Student: This site on a LysR family transcriptional regulator from Pseudomonadota mixes exposed hydrophobic side chains with several arginines and a pair of aspartates. How does an antibody Fv cover the greasy parts without leaving charges stranded? Here are the starting sequences.

Target: MIDFKALETLVWVATLRSFHRAAVKLNTTQPAVSQRIAQLETEIGARLLEREKRNVIPTEAGRHVLDYADRLLRLRAEMLH

Antibody: VH: EVQLVESGGGLIQPGGSLRLSCVVSGFDFNDGLFSWIRQAPGKGLEWVSVIFLSWIIVYADSVKGRFTISRDSSQNTLYLQMNSLRAEDTAVYYCARYNGELDAWGQGTLVTVSS VL: DIQMTQSPSPLSASVGDRVTITCQASQDVYSFLNWYQQKPGKAPKLLIHDASSLEAGVPSRFSGSGSGTDFTFTISSLQPEDIATYYCQQSVTLPLTFGGGTKVEIK

Co-folded model of the target and the binder:
Amino acid sequence: MIDFKALETLVWVATLRSFHRAAVKLNTTQPAVSQRIAQLETEIGARLLEREKRNVIPTEAGRHVLDYADRLLRLRAEMLH
Amino acid sequence: EVQLVESGGGLIQPGGSLRLSCVVSGFDFNDGLFSWIRQAPGKGLEWVSVIFLSWIIVYADSVKGRFTISRDSSQNTLYLQMNSLRAEDTAVYYCARYNGELDAWGQGTLVTVSS
Amino acid sequence: DIQMTQSPSPLSASVGDRVTITCQASQDVYSFLNWYQQKPGKAPKLLIHDASSLEAGVPSRFSGSGSGTDFTFTISSLQPEDIATYYCQQSVTLPLTFGGGTKVEIK
Repeated sequence: MIDFKALETLVWVATLRSFHRAAVKLNTTQPAVSQRIAQLETEIGARLLEREKRNVIPTEAGRHVLDYADRLLRLRAEMLH
Repeated sequence: EVQLVESGGGLIQPGGSLRLSCVVSGFDFNDGLFSWIRQAPGKGLEWVSVIFLSWIIVYADSVKGRFTISRDSSQNTLYLQMNSLRAEDTAVYYCARYNGELDAWGQGTLVTVSS
Repeated sequence: DIQMTQSPSPLSASVGDRVTITCQASQDVYSFLNWYQQKPGKAPKLLIHDASSLEAGVPSRFSGSGSGTDFTFTISSLQPEDIATYYCQQSVTLPLTFGGGTKVEIK
């Protein structure tokens, strides 16, 4: 089941281009970030991230999911306002 | 070769609004993650905002609620809408490609907020 | 926010001198530390990323070291074209924060 924590984790990994930086931002551990991404990839059925040189970047599937993730998270923020 | 060219700077009174543009070339704009950085005259560098995939946007606390970053892929252009401008917003504004680091920068455009 | 403190500022040295600039972070930034060079009237230029990795085309007289909170930038033999302001910047978290800059001058 896809949840907002997993989507938020994907957003921050892609924005900061790093699992480690995302863990710092989310006030959690790198293994926890990795586990959330792996679980999300299993539910989507595709790899969402890849390496380009030293940076983590989204795959094509990852860009697709990120478009929806950002919209869902924005709508959630509006609902809870 | 990646090129970023800023424009739209100028003199504006406090409380006013201004929109900066950054035209990007030499790089697939849709794959890009872009940032605005500013530098007050004689001062250091300050990060302002980053945008990724049109919807993933983060602001520095000092500009949150007043500045809006956006992009138009059809024109390969990044924008910074600056509202409720204050004297402390006076700076040269740079756009840059964010790739974990800021590896390509434009030439900057000067914004002066003064009575 | 992570505060970045650079020293010295300014710095005067002779051509051929070894120049050392230090950068201290208020929190652990691991190795996510970059160095930029900014010449008067120009945009900053990335020289070093991830504490010690030189960007392509950067002369080998430039180097960086450190991890955690304490970082060092070195010019092994100062050249006239190295007159600039140098900034450290952490990239571990947002907001990205820069050191105050070190202006390097020829004495």

Tutor: We can follow that round by round, comparing each variant with the parent sequence, the best design so far. Every structure and change in binding here is a prediction, and none is a measurement. Numbering runs sequentially along each chain. Antibody residues carry VH or VL, and the others belong to the target.

At the start, CDR-H2 lies against helical residues including Val11, Leu66 and Asp70, and VH Asp31 forms a salt bridge with Arg63. The light chain meets His20, Arg21 and Val24.

Student: What happens with VL Tyr30→His in CDR-L1 and VL Ser53→Ala in CDR-L2?

Tutor: Predicted affinity decreases, so the parent sequence stays. VL Tyr30 rests on both His20 and Val24, whereas the smaller histidine keeps only His20. VL position 53 has no steady contact either way. Lost cover over Val24 is the likelier cause, though the mutations are not separated.

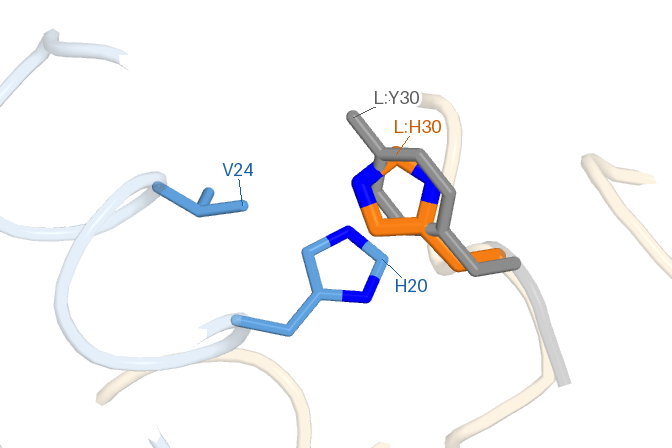
Close-up of VL Tyr30→His near His20 and Val24, with the old side chain gray, the new one orange and target residues blue. Only one of the repeated predictions is pictured each time, with dashes for its possible hydrogen bonds; the discussion ignores those that don't recur across predictions.

Student: And VH Trp55→Ile in CDR-H2, with VL Phe32→Tyr?

Tutor: Predicted affinity is higher, and both mutations enter the parent sequence. The tryptophan lies across Asp70, Arg71 and Arg74, while isoleucine sits against Asp67. VL Tyr32 keeps the ring's packing with His20 and Arg21 and adds a hydrogen bond to His20. Either change could outweigh the losses nearby, where VH Ile56 stops packing against Asp70 and VL Ser91 loses its side-chain hydrogen bond to Arg21.

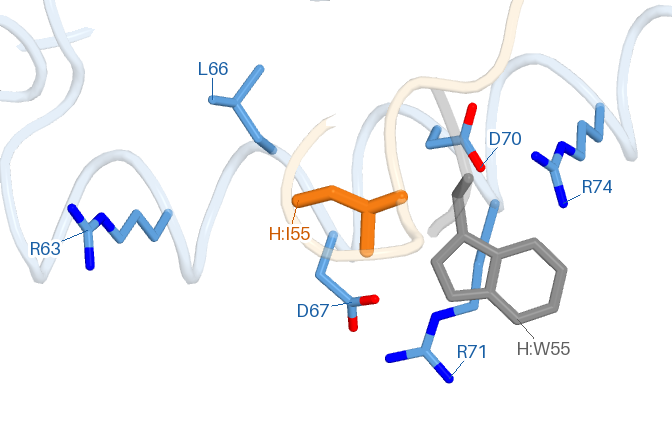
Close-up of VH Trp55→Ile with Arg63, Leu66, Asp67, Asp70, Arg71 and Arg74.

Student: What about VL Ser91→Tyr, in CDR-L3?

Tutor: Predicted affinity is lower, and serine stays. Tyrosine keeps the backbone hydrogen bond to Arg21 and adds packing against it, while VL Leu94 reaches Leu16. However, VL His49 no longer packs against Arg54, and VH Asp31 loses a backbone hydrogen bond to Arg17. The larger ring may gain its local contact by disturbing the fit elsewhere.

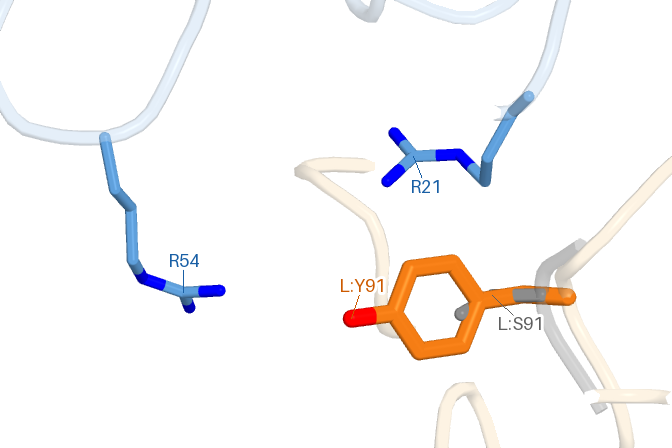
Close-up of VL Ser91→Tyr with Arg21 and Arg54.

Student: How does VH Phe52→Ile in CDR-H2 fare?

Tutor: Predicted affinity increases, and isoleucine is carried forward. Phenylalanine touches Pro58, whereas isoleucine settles against Thr15. VH Leu53 takes over Pro58, VH Ile55 reaches Arg63, and VH Tyr98 hydrogen-bonds to the backbone of Thr15, although VH Asp31 loses its backbone bond to Arg17. A compact hydrophobic side chain apparently lets the neighbors fit better.

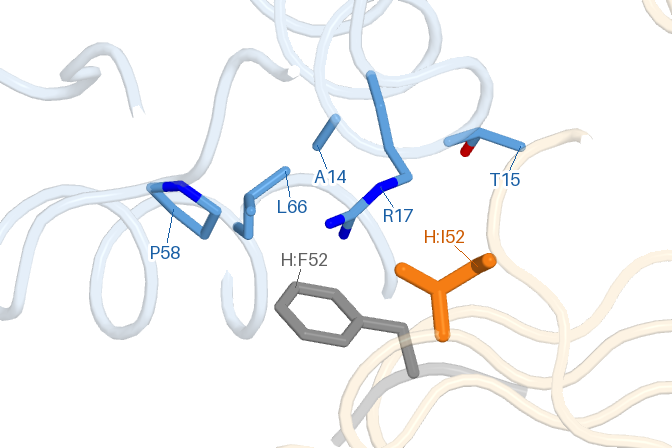
Close-up of VH Phe52→Ile with Ala14, Thr15, Arg17, Pro58 and Leu66.

Student: In the same loop, what do VH Ile56→Leu and VH Val58→Tyr do?

Tutor: Together they give higher predicted affinity, and both are kept. Leucine retains the contacts with Val11 and Asp70 and adds Leu66. VH Val58 has no steady partner, but tyrosine reaches Trp12 and Thr15 and hydrogen-bonds to the latter. A ring with a hydroxyl suits such a partly polar surface, though the credit cannot be divided between the mutations.

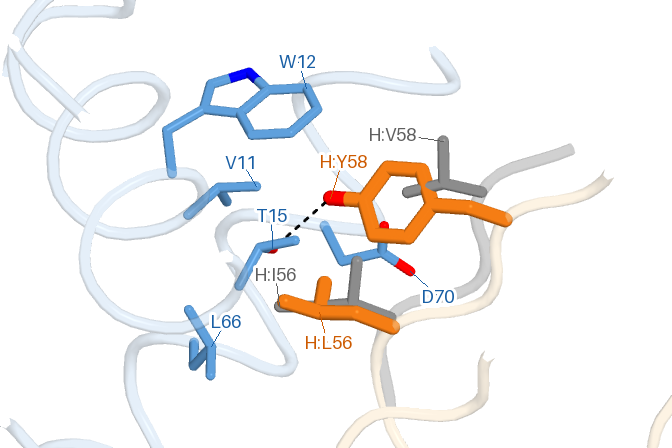
Close-up of VH Ile56→Leu and VH Val58→Tyr with Val11, Trp12, Thr15, Leu66 and Asp70.

Student: What follows from VH Ile52→Arg?

Tutor: Predicted affinity decreases sharply, so isoleucine remains. Arginine forms a salt bridge with Asp70, and VH Gly100 regains a backbone bond to Arg21. But the packing against Thr15 disappears, as do the contacts of VH Leu33 with Arg17, VH Leu53 with Pro58 and VH Ile55 with Arg63. One ion pair probably cannot repay the cost of fitting a long, charged side chain among hydrophobic neighbors.

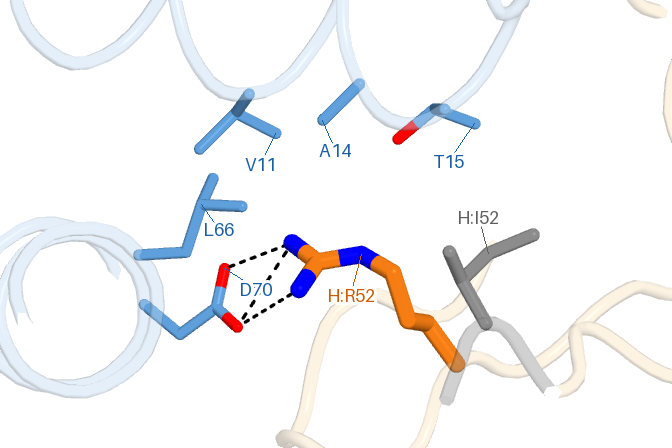
Close-up of VH Ile52→Arg with Val11, Ala14, Thr15, Leu66 and Asp70.

Student: In CDR-H1, what about VH Leu33→Asp with VH Phe34→Met?

Tutor: Predicted affinity increases, and the pair joins the parent sequence. Leucine merely lies against Arg17, whereas aspartate pairs with its charge. VH Glu101 also switches its salt bridge from Arg54 to Arg21, and VH Gly100 makes a backbone bond to Arg21. The Arg17 bridge is a plausible explanation, but VH Met34 could matter indirectly despite having no steady target contact.

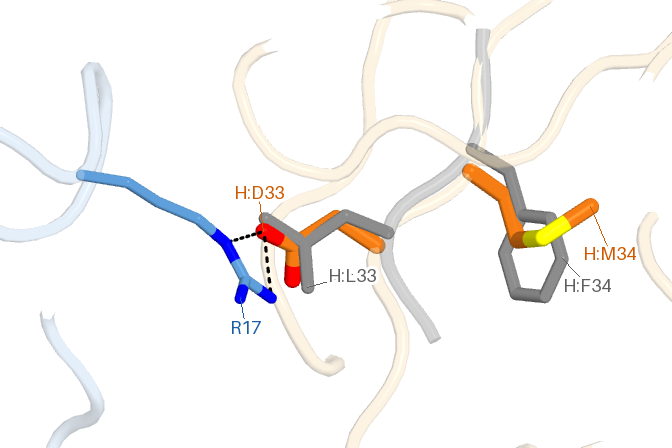
Close-up of VH Leu33→Asp and VH Phe34→Met with Arg17.

Student: And VH Tyr58→Glu with VL Asp50→Tyr?

Tutor: This variant has lower predicted affinity and is set aside. Glutamate only grazes Trp12, giving up the ring's packing and the hydrogen bond to Thr15. VL position 50 has no steady contact before or after. The missing ring probably matters, although removing an acid from CDR-L2 may also cost something on this arginine-rich site.

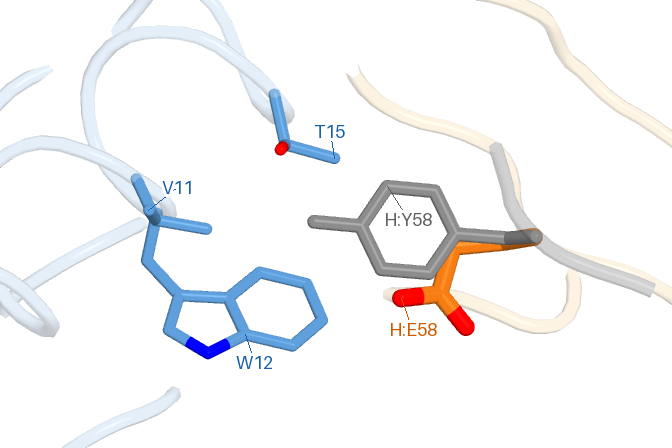
Close-up of VH Tyr58→Glu with Val11, Trp12 and Thr15.

Student: What is the result of VH Asp33→Leu with VH Tyr58→Asp?

Tutor: Predicted affinity is far lower, and neither is kept. The salt bridge to Arg17 reverts to simple packing, and VH Asp58 hardly reaches Trp12. VH Gly100 and VH Glu101 both let go of Arg21, with the glutamate returning to Arg54. Weakening two separate patches at once may explain the size of the drop.

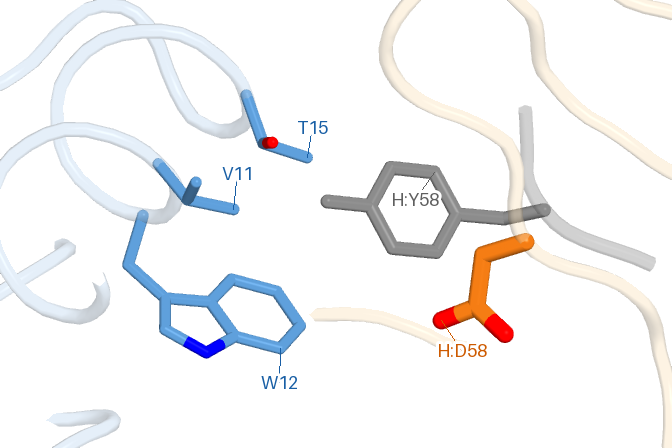
Close-up of VH Tyr58→Asp with Val11, Trp12 and Thr15.

Student: How about VH Asp33→Gln with VH Leu56→Tyr?

Tutor: Predicted affinity decreases, leaving the parent sequence as it is. Neutral glutamine touches Thr15 instead of bridging to Arg17. Where leucine meets Val11 and Asp70, tyrosine lies against Glu8, Val11, Trp12 and Leu73 and hydrogen-bonds to Glu8. The antibody shifts on the target: VH Ile52 gains Trp12, VH Leu53 trades Arg63 for Val11 and Asp70, and VH Ile55 leaves Arg63 and Leu66. The new contacts seem not to make up for the lost bridge and displaced packing.

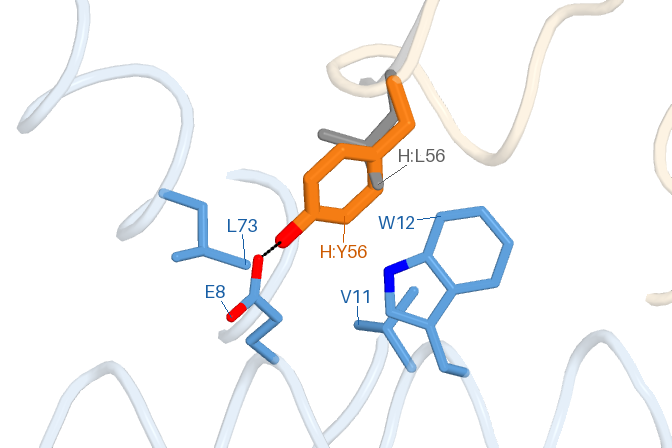
Close-up of VH Leu56→Tyr with Glu8, Val11, Trp12 and Leu73, the old antibody laid onto the new pose.

Student: What does VL Ser52→Thr in CDR-L2 do?

Tutor: Predicted affinity is essentially unchanged, and serine stays. Neither side chain makes a steady target contact, so the extra methyl group presumably has little to act on.

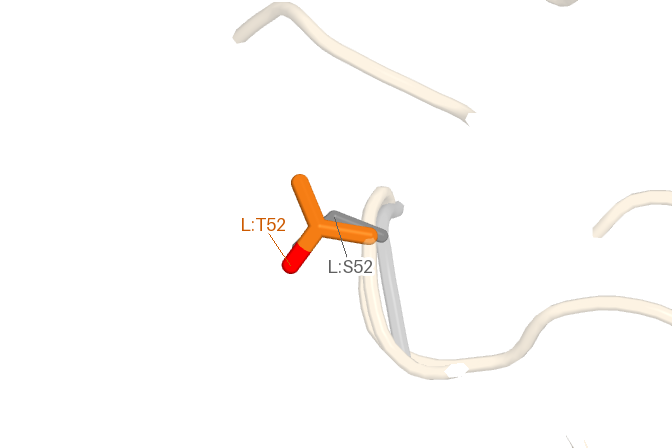
Close-up of VL Ser52→Thr, with no target residue near enough to be drawn.

Student: And VL Tyr32→Asp?

Tutor: Predicted affinity holds about level, so the parent sequence keeps tyrosine. Aspartate preserves the hydrogen bond to His20 and the contact with Arg21, exchanging packing against His20 for a salt bridge to Arg21. VL Asp50 also pairs with Arg21, VH Glu101 moves from Arg21 to Arg54, and VL His49 packs against Arg54. The gains and losses appear to cancel.

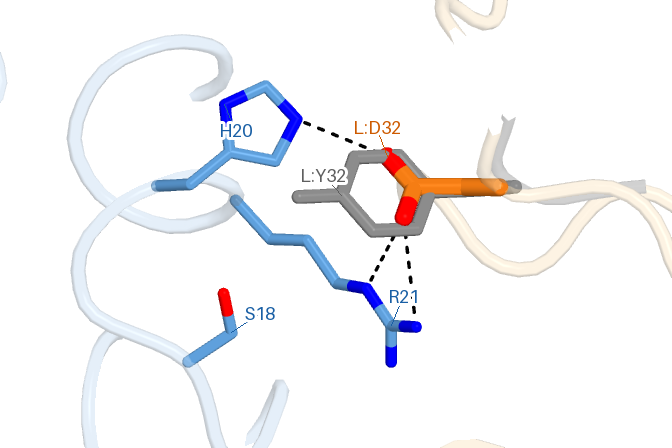
Close-up of VL Tyr32→Asp with Ser18, His20 and Arg21.

Student: What comes of VH Gly32→Ser, VH Leu56→Met and VH Tyr98→Leu together?

Tutor: Predicted affinity is higher, and all three are carried forward. Flexible methionine touches Ala14, Leu66 and Asp70, where leucine touches Val11 and Asp70. VH position 32 has no steady contact either way, and VH Leu98 in CDR-H3 gives up the hydrogen bond to the backbone of Thr15. VH Gly100 and VH Glu101 release Arg21, the latter pairing with Arg54. These exchanges do not clearly explain the gain.

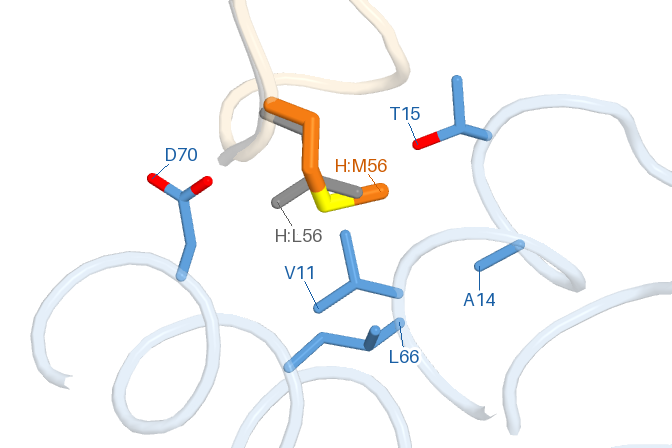
Close-up of VH Leu56→Met with Val11, Ala14, Thr15, Leu66 and Asp70.

Student: What about VH Ser54→Gly with VH Met56→Leu?

Tutor: There is no appreciable change in predicted affinity, and the parent sequence stands. Leucine keeps Asp70 and swaps Ala14 and Leu66 for Val11 and Thr15, while VH position 54 remains without a steady contact. VH Leu53 gains Arg17, and VH Glu101 loses its bridge to Arg54. Both aliphatic side chains seem to suit VH position 56, which cautions against crediting methionine alone for the previous round.

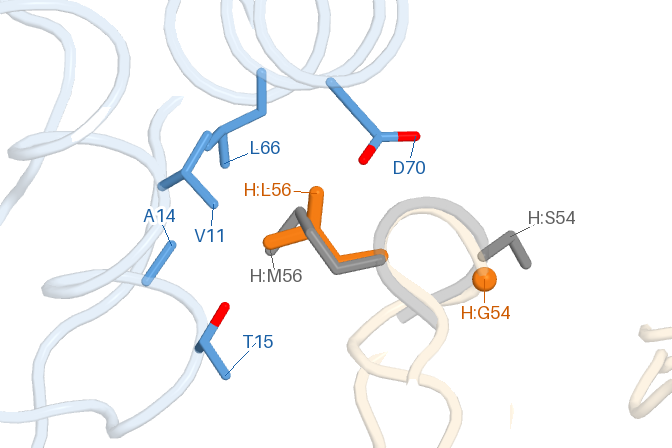
Close-up of VH Met56→Leu and VH Ser54→Gly with Val11, Ala14, Thr15, Leu66 and Asp70.

Student: How do VH Tyr58→Arg, VH Glu101→Arg and VL Tyr30→Leu fare?

Tutor: Predicted affinity decreases steeply, and none is retained. The variant cannot be placed reliably on the target, so its contacts are unknown. It removes the rings covering Trp12 and Thr15 on one side and His20 and Val24 on the other, along with the acid paired with Arg54. Repulsion between the added arginines and those of the target may contribute too.

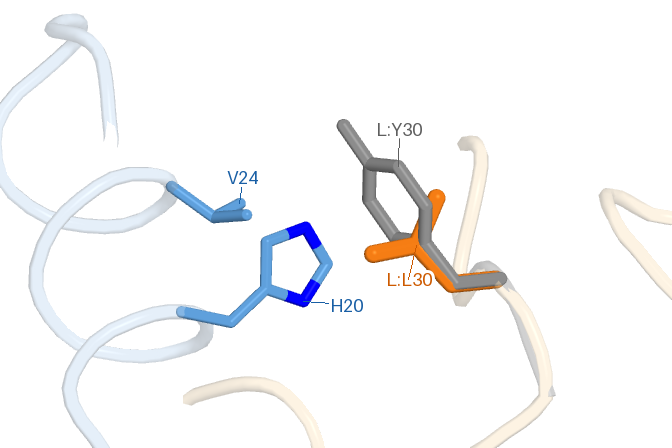
Close-up of VL Tyr30→Leu with His20 and Val24, the variant laid onto the earlier design's pose.

Student: And VH Asp33→Leu, VH Met34→Phe and VL Val92→Ala?

Tutor: Predicted affinity is much lower, so these are discarded. Leucine rests on Thr15, and the Arg17 salt bridge is gone. VH position 34 still has no steady contact. VL Val92 only brushes Leu16, Arg21 and Val24, and alanine makes a backbone hydrogen bond to Lys25. Meanwhile VH Met56 leaves Asp70 and VH Glu101 leaves Arg54. Every variant that replaces VH Asp33 has lower predicted affinity, which suggests its charge matters, although it is never changed alone.

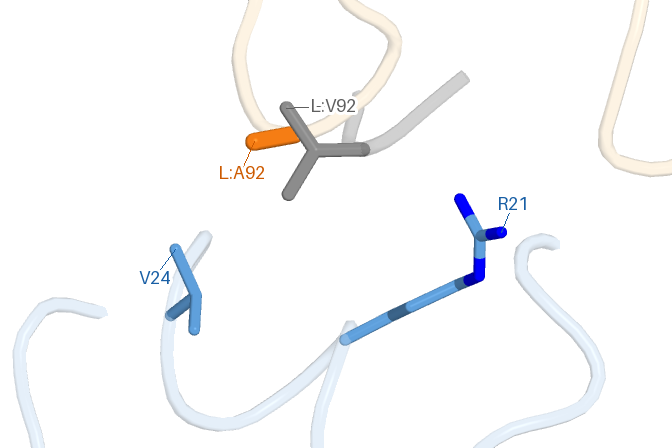
Close-up of VL Val92→Ala with Arg21 and Val24.

Student: Which design comes out best overall?

Tutor: The one formed in the round with VH Gly32→Ser, VH Leu56→Met and VH Tyr98→Leu. It also carries VH Asp33, VH Met34, VH Ile52, VH Ile55, VH Tyr58 and VL Tyr32. Its predicted affinity is far higher than the starting design's, and its interface is modelled with confidence.

Final antibody: VH: EVQLVESGGGLIQPGGSLRLSCVVSGFDFNDSDMSWIRQAPGKGLEWVSVIILSIMIYYADSVKGRFTISRDSSQNTLYLQMNSLRAEDTAVYYCARLNGELDAWGQGTLVTVSS VL: DIQMTQSPSPLSASVGDRVTITCQASQDVYSYLNWYQQKPGKAPKLLIHDASSLEAGVPSRFSGSGSGTDFTFTISSLQPEDIATYYCQQSVTLPLTFGGGTKVEIK

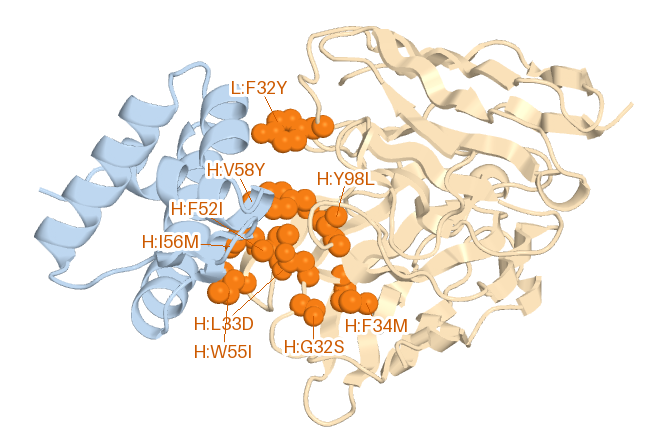
The whole final complex, with the target pale blue, the antibody pale orange and side chains that differ from the start shown as orange spheres.

Student: So what does this target want from a binder?

Tutor: The predictions favor an aliphatic CDR-H2 surface, with tyrosines and acids around it. VH Ile52 fits against Thr15, VH Leu53 against Pro58 and Arg63, and VH Ile55 along Arg63, Leu66 and Asp67, with methionine or leucine at VH position 56 beside Asp70. Tyrosine suits VH position 58 over Trp12 and Thr15, and VL position 30 over His20 and Val24. VL position 32 accepts tyrosine or aspartate, each hydrogen-bonding to His20. Acids meet the arginines: VH Asp31 pairs with Arg63, VH Asp33 with Arg17, and VH Glu101 and VL Asp50 with Arg54.

The clearest things to avoid, from single mutations, are arginine or phenylalanine at VH position 52 and tyrosine in place of VL Ser91. Combined mutations also argue against a charge at VH position 58, losing VH Asp33 or shrinking VL Tyr30. Here the predictions favor a new salt bridge or ring contact only when the surrounding fit survives.